Engineer: The target is cytochrome c6 from Synechococcus: MVNKFFSFLLSFLLLIAPTASSGEQLFNQYCIGCHINGGNIIRRAKTLKLAALQKNGILDATAISAIATQGKGSMGAYGALLGPDGADAVGEWVWQQALTNWPS

The starting minibinder is: SKEARVLKLIAKRTLKRMREPGYSEKDIKKATKSFINVYKTQSEETKERLKAILQKVIDESDDIDDADELEEGFAKEPNGAMVITMAMAYLANQ

This is the structural model for those sequences.
């Protein structure tokens, strides 16, 4: 009984342990240069902060995935580098970072 | 050359912009690797287009030592921000 209880708690802790998602890994590989800490070192008004995304009509992870795939303005297309699954993973990860104000 | 001088200017300005907010050197190195990786993975066709954008912005510039003017020129071009990746890769090979 006691050993099963500790094994269950240990398994639960492993399930909630933070791991780098594919979206985070791809962001660090391809996006962080311009978008470090959810900012934008090229266009200061076009950050990945929630308020800036909403002001620019970017309202969900799918919109971010589409922009990453096809580019927008001076930002080039990353679809070939990311693939459709990679663009979706980055889009979801960025959207979650925006919702949580880009935790350190 | 004019191109080399502009690429160095853009790369140094990009590094300065990363340091001004106080980002860690670890994060700046990560961002620098990201720029270089993006450039290296572009097709040769895309790399040639980036050279064309660089030349167009240089030709249209009144002062090629004015980083703000150059940045405005790149911002007008589709995909123009990607020239930063070329500049960072150039600086890494110096």
């Amino acid at each position: 009984m006691v050993n099963k209880f500790f094994s269950f708690l240990l398994s639960f802790l492993l399930l909630i342990a933070p791991t780098a998602s594919s979206g985070e890994q791809l962001f660090n590989q391809y996006c962080i240069g311009c978008h470090i800490n959810g900012g934008n070192i090229i266009r200061r008004a076009k950050t990945l902060k929630l308020a800036a995304l909403q002001k620019n009509g970017i309202l969900d992870a799918t919109a971010i995935s589409a922009i990453a795939t096809q580019g927008k303005g001076s930002m080039g297309a990353y679809g070939a580098l990311l693939g459709p699954d990679g663009a979706d993973a980055v889009g979801e990860w960025v959207w979650q970072q925006a919702l949580t104000n880009w935790p350190s | 050359s004019k191109e080399a001088r502009v690429l160095k200017l853009i790369a140094k300005r990009t590094l300065k912009r990363m340091r001004e907010p106080g980002y860690s050197e670890k994060d700046i190195k990560k961002a620098t690797k990201s720029f270089i990786n993006v450039y290296k993975t572009q097709s040769e066709e895309t790399k040639e287009r980036l050279k064309a954008i660089l030349q167009k912005v240089i030709d249209e510039s009144d002062d090629i030592d004015d980083a703000d003017e150059l940045e405005e020129g790149f911002a007008k071009e589709p995909n123009g921000a990607m020239v930063i990746t070329m500049a960072m890769a150039y600086l890494a090979n110096q």

Analyst: All structures and outcomes here are computed predictions, not measurements.

Engineer: In which direction does Glu20Asp+Ser34Leu+Ala75Asp push binding?

Analyst: Sharply downward, by prediction. In the parent sequence, Ser34 on helix 2 hydrogen-bonds to the target's Gln29 backbone, while Glu20 and Ala75 only graze the target. Leucine lacks that hydroxyl, a possible cause, but the variant has no reliable pose to inspect.

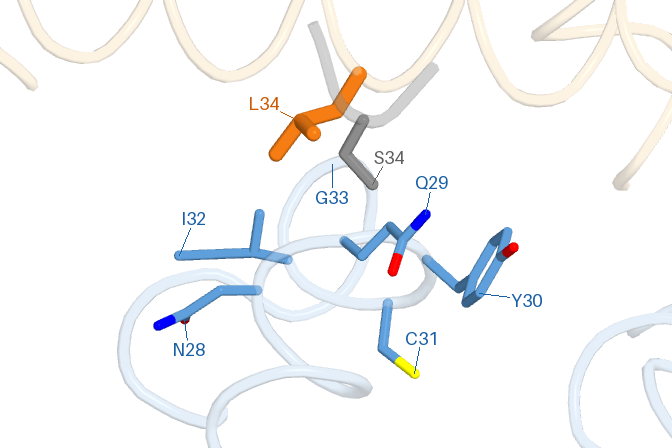
Ser34Leu beside target Asn28 to Gly33, with the old side chain gray, the new one orange and target residues blue. The close-ups each come from a single predicted structure, whose polar contacts are dashed; some don't hold up in repeat predictions, and the text doesn't count them.

Engineer: Should Arg17Met+Met18Val+Val38Asp go into affinity maturation?

Analyst: No; it is predicted to undermine binding severely, and no dependable pose emerges. Binder Arg17 normally bonds to the target's Ile41 backbone, Met18 makes little contact, and Val38 rests against target Tyr30 and Tyr78. Losing that bond or burying a charge against those rings could be costly.

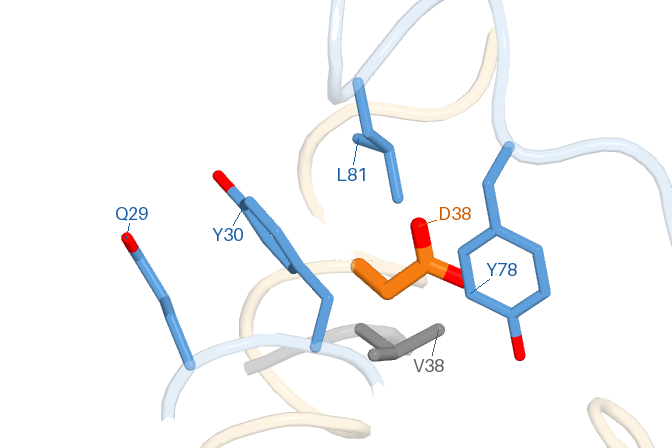
Val38Asp, overlaid on the parent pose, near target Tyr30, Tyr78 and Leu81.

Engineer: Estimate whether Ser34Thr alone improves, impairs or maintains binding.

Analyst: The prediction is that it impairs it, leaving the pose uncertain. Threonine keeps the hydroxyl that reaches target Gln29, so its extra methyl may be awkward in this particular parent sequence.

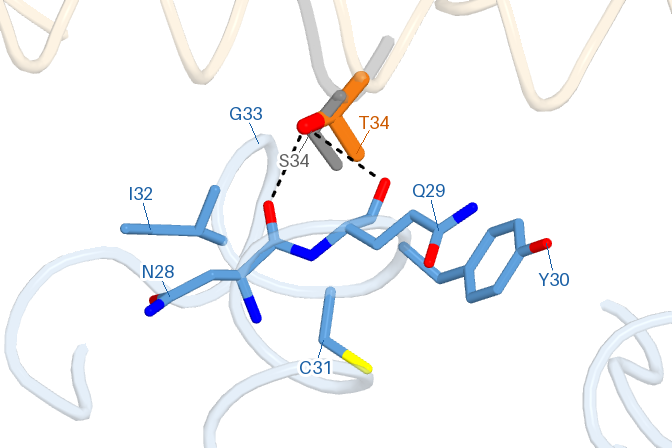
Ser34Thr beside target Asn28 to Gly33.

Engineer: How would you characterise the impact of Pro21Arg on the bound state?

Analyst: The modelled bound state is stabilised, so this becomes the parent sequence. Pro21, on helix 1, has no lasting contact, whereas arginine bonds to the target's Asn40 backbone and lies against its Ile41. That reach apparently outweighs losing the bond from binder Tyr23 to target Ile36.

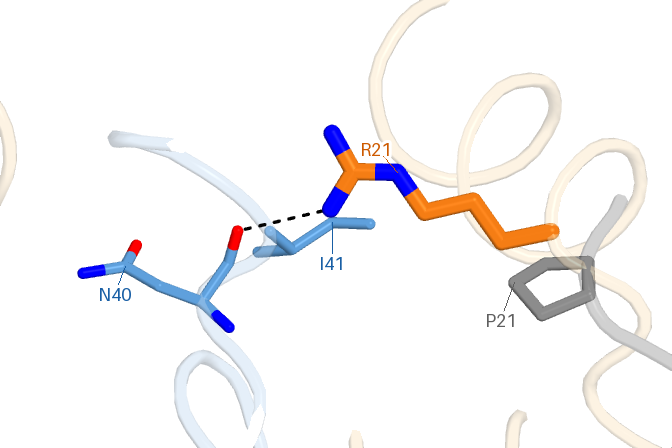
Pro21Arg with target Asn40 and Ile41.

Engineer: What happens to binding if we go with Ser34Leu+Phe35Leu+Met82Ile?

Analyst: Predicted binding gets much weaker, with no trustworthy pose. Besides removing the serine hydroxyl, this replaces Phe35, which covers target Gly33 and Cys34, and Met82, which meets target Gly76 and Tyr78. Their shares of the loss can't be separated.

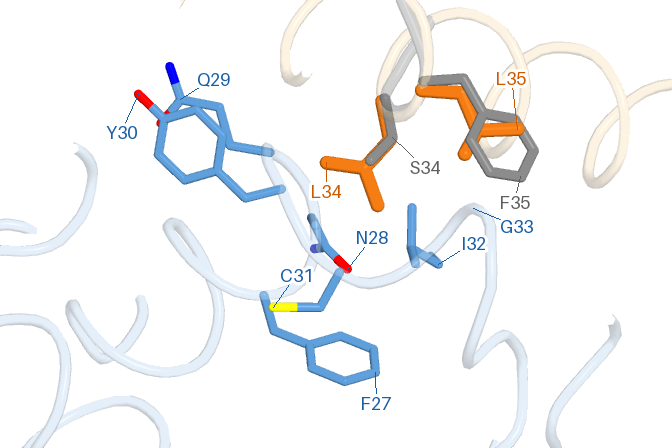
Ser34Leu+Phe35Leu, overlaid on the parent pose, beside target Phe27 to Gly33.

Engineer: Which way does Asn79Gly push binding?

Analyst: Strongly upward in the prediction, and it is carried forward. This loop residue gives up its contacts with target Gly76 but keeps its backbone bond to target Gly73. The contacts don't explain the gain; perhaps glycine lets the loop turn with less strain.

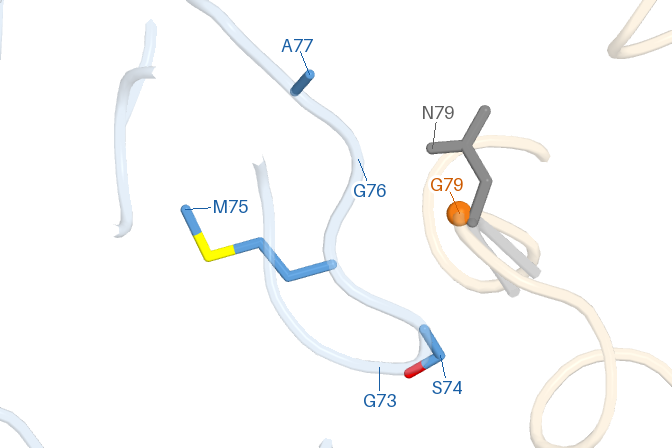
Asn79Gly beside target Gly73 to Ala77.

Engineer: Does Thr14Leu+Ser34Thr+Phe35Leu belong in a maturation round?

Analyst: It's optional; computed binding is about the same, and the parent sequence stays. Leu14 meets target Ile41 as threonine does. Thr34 bonds to the target backbone at Asn28 instead of Gln29 and adds packing, while Leu35 keeps target Gly33 but loses Cys34. So threonine at 34 can be accommodated in this setting.

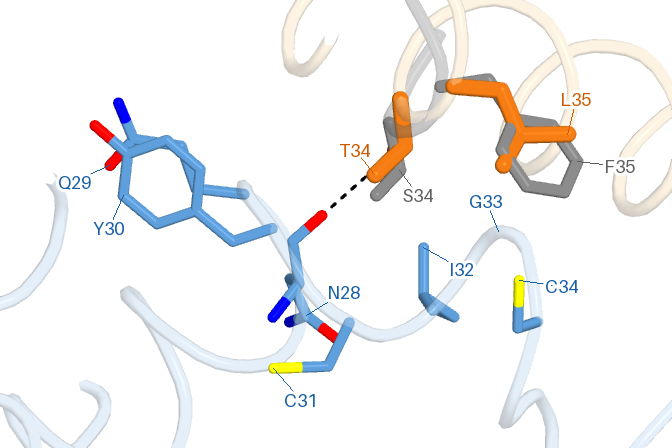
Ser34Thr+Phe35Leu beside target Asn28 to Cys34.

Engineer: What's your estimate for Asp27Gln+Thr41Asn?

Analyst: It is expected to improve binding, and both substitutions are kept. Gln27 touches target Ile36 more lightly than aspartate does, and position 41 still only skims target Tyr30 and Leu81. The benefit may be indirect: between them on helix 2, Lys30 gains packing against target Asn28 and Ile32, and Ala31 against target Ile36.

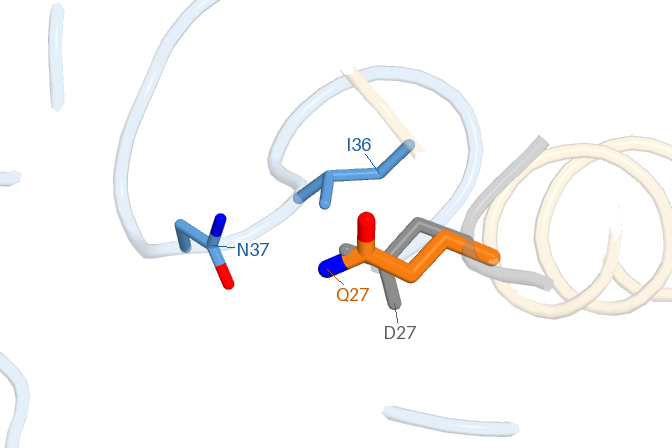
Asp27Gln with target Ile36 and Asn37.

Engineer: How does Ser34Trp+Val38Met affect the bound state?

Analyst: The modelled complex is greatly destabilised, and the pose shifts. Trp34 lies on target Asn28 and Ile32 without serine's hydrogen bond, while Met38 loses target Tyr30 and Tyr78. Binder Lys30 and Ala31 lose contacts too, suggesting that the added bulk unseats helix 2.

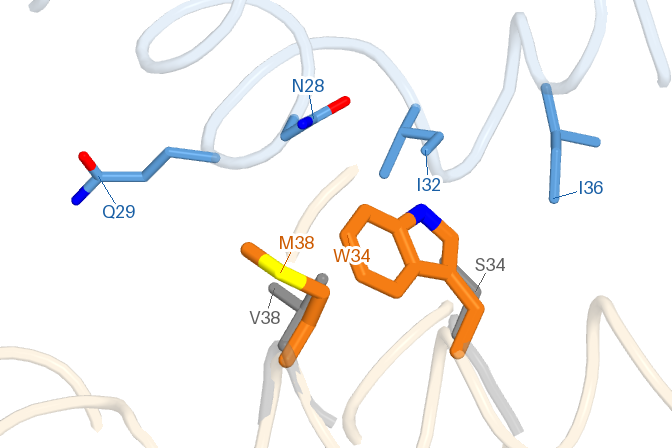
Ser34Trp+Val38Met, with the parent overlaid on the variant's pose, near target Asn28, Gln29, Ile32 and Ile36.

Engineer: What if we go with Val38Thr+Thr85Pro?

Analyst: Predicted binding gets weaker. Thr38 keeps target Tyr78 and trades packing on target Tyr30 for a bond to its backbone. Position 85 has no steady contact either way, but proline could distort helix 5, which carries several interface residues. This variant isolates neither effect.

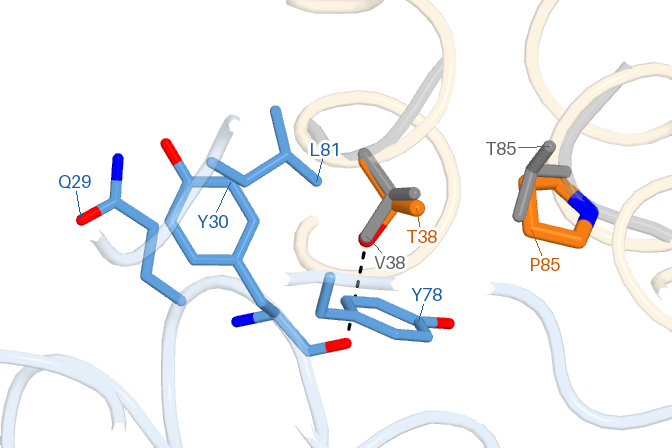
Val38Thr+Thr85Pro with target Gln29, Tyr30, Tyr78 and Leu81.

Engineer: Where does Gln27Phe+Lys30Met+Pro78Asn take binding?

Analyst: Far downward, according to the prediction. Phe27 gains packing against target Ile36, but Met30 hardly reaches target Asn28 and Ile32, where lysine rests. Loop position 78 stays marginal. Losing the lysine's packing may contribute, though these modest changes don't explain so large a drop.

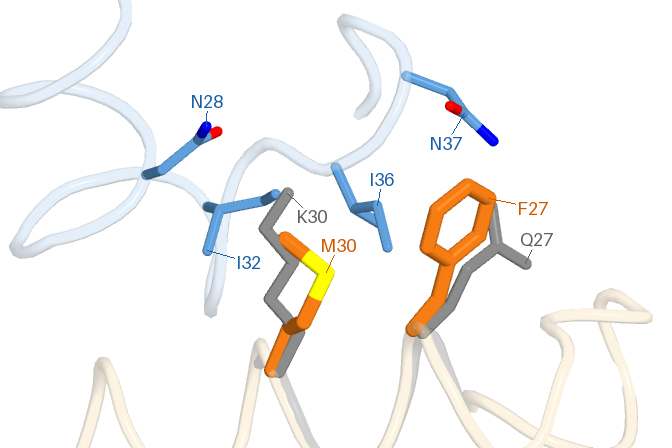
Gln27Phe+Lys30Met with target Asn28, Ile32, Ile36 and Asn37.

Engineer: Should Arg17Asp+Lys30Ser go forward for maturation?

Analyst: No; modelled binding suffers badly. Asp17 forms a salt bridge with target Arg44 but gives up arginine's hydrogen bond and packing at target Ile41. Ser30 merely brushes target Ile32. The new charge pair apparently can't make up for shortening both side chains.

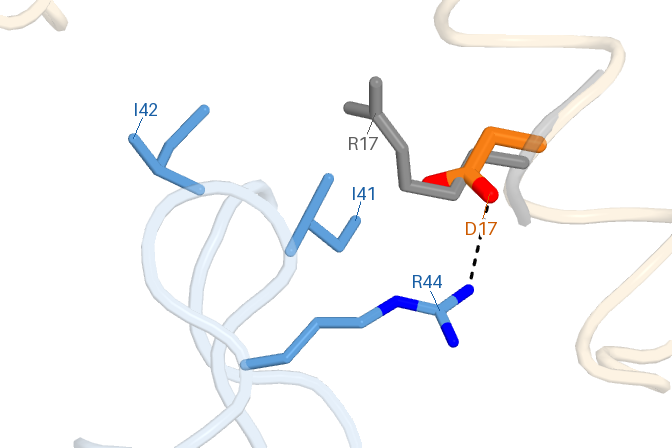
Arg17Asp with target Ile41, Ile42 and Arg44.

Engineer: Would Phe35His+Glu71Leu+Glu77Lys improve, impair or maintain binding?

Analyst: It is predicted to improve it, and all three join the parent sequence. His35 keeps a ring against target Gly33 and adds a bond to its backbone, though contact with target Cys34 goes. Positions 71 and 77 make little or no contact, before or after. Binder Met18 and Tyr23 also gain contacts with target Ile36. Histidine is a plausible contributor, but it isn't isolated.

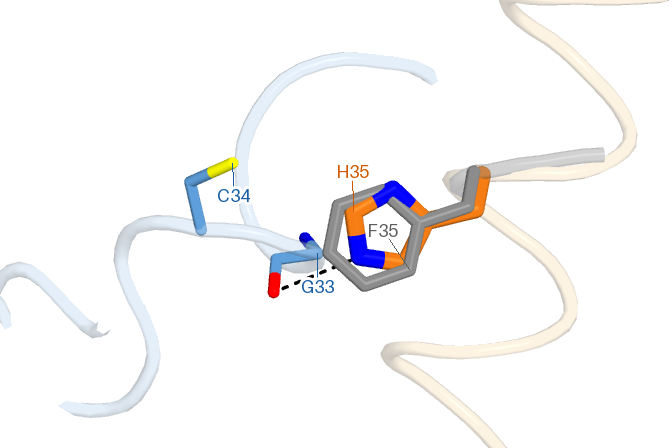
Phe35His with target Gly33 and Cys34.

Engineer: What does Arg17Leu+Tyr23Phe+Ile84Met do to the bound state?

Analyst: It strongly destabilises the computed complex, which adopts a different pose. Leu17 and Phe23 still touch target Ile41 and Ile36 respectively, but neither side chain can hydrogen-bond to the backbone there. Position 84 moves from target Ile42 to Gly33. The lost bonds may help hold the binder in register.

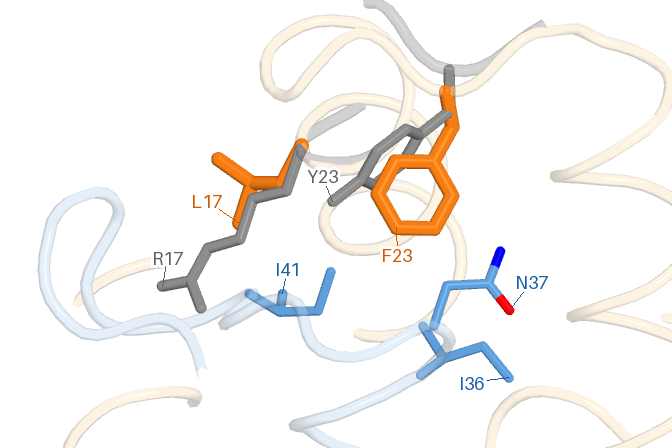
Arg17Leu+Tyr23Phe, with the parent overlaid on the variant's pose, near target Ile36, Asn37 and Ile41.

Engineer: What happens with Ala75Thr?

Analyst: Very little; predicted binding is roughly unchanged, so alanine stays. On helix 4, threonine leans against target Arg43, which alanine only grazes, but that contact seems to add little.

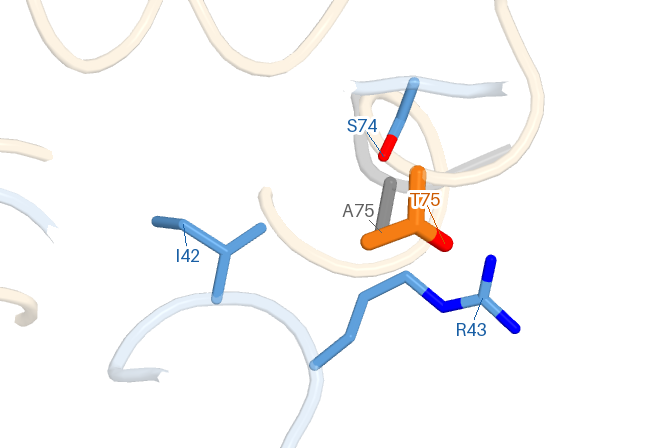
Ala75Thr with target Ile42, Arg43 and Ser74.

Engineer: In which direction does Asn37Leu+Ala81Leu move binding?

Analyst: Computed binding stays about level, and neither is kept. Leu37 replaces a hydrogen bond to target Gln29 with packing. Leu81 preserves alanine's contacts with target Ile42 and Ser74, including the bond between backbones. Hydrogen bonds gained and lost elsewhere may offset each other.

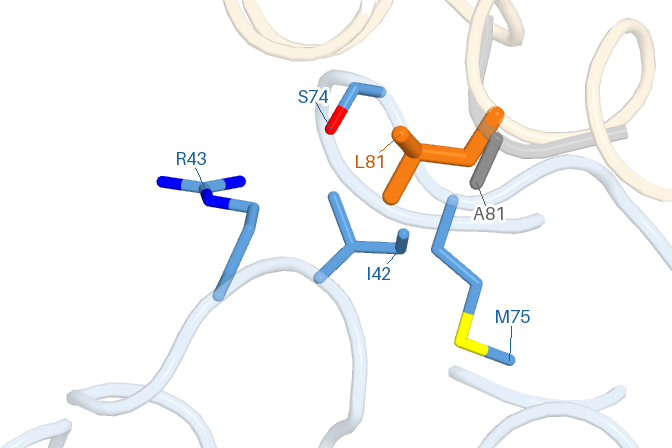
Ala81Leu with target Ile42, Arg43, Ser74 and Met75.

Engineer: Should Val38Thr alone go into maturation?

Analyst: It's optional; predicted binding is about the same, and valine stays. The pose differs, however: position 38 leaves target Tyr30, Tyr78 and Leu81 to bond with the target's Asn28 backbone and touch its Ile32. This casts suspicion on proline in Val38Thr+Thr85Pro, although that variant has a different parent sequence.

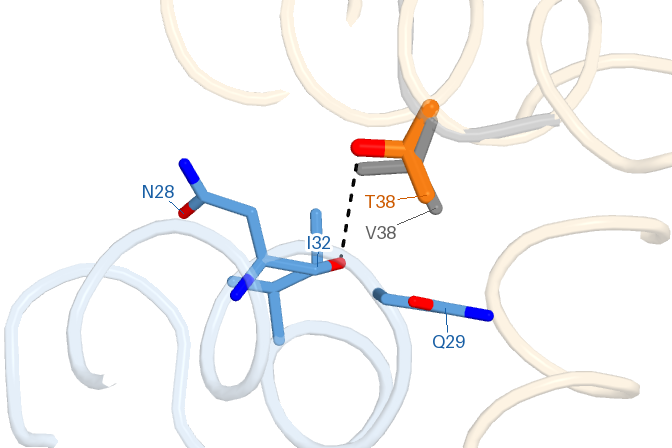
Val38Thr, with the parent overlaid on the variant's pose, near target Asn28, Gln29 and Ile32.

Engineer: Which design ranks best overall?

Analyst: The one carrying Pro21Arg+Asp27Gln+Phe35His+Thr41Asn+Glu71Leu+Glu77Lys+Asn79Gly. It is predicted to bind far better than the start, with a confidently modelled interface.

Its sequence is: SKEARVLKLIAKRTLKRMRERGYSEKQIKKATKSHINVYKNQSEETKERLKAILQKVIDESDDIDDADELLEGFAKKPGGAMVITMAMAYLANQ

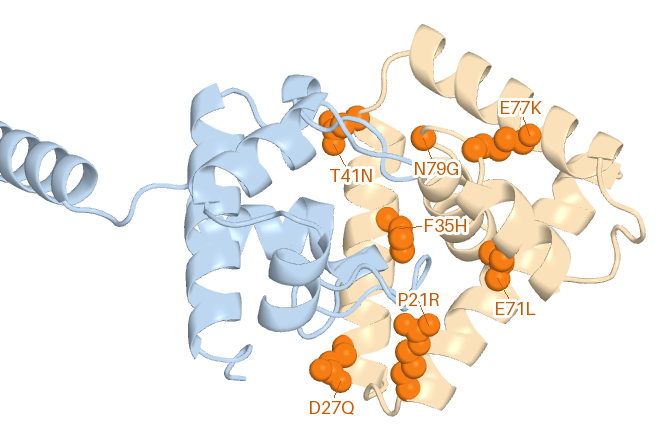
The whole final complex, with the target pale blue, the binder pale orange and side chains that differ from the start as orange spheres.

Engineer: What does this target want from a binder?

Analyst: The predictions favour hydrogen bonds to its exposed backbone, with packing alongside. On helix 1, that means long donors, Arg17 and Arg21, around target Asn40 and Ile41, followed by the loop's Tyr23 at target Ile36.

On helix 2, they favour a long Lys30 against target Asn28 and Ile32, a small, polar Ser34 and a His35 ring along the target backbone from Gln29 to Gly33, and a compact Val38 against target Tyr30, Tyr78 and Leu81.

Glycine is favoured at binder position 79, where the backbone of residues 79 to 81 pairs with target Gly73 and Ser74. Nearby, hydrophobic Met82 and Ile84 cover target Tyr78 and Ile42.

The predictions argue against bulk at 34, charge or extra length at 38, proline in helix 5, replacing Lys30, and removing the donors at 17 and 23. Those warnings come from combined substitutions, so each is less certain than the individual gains from Pro21Arg and Asn79Gly.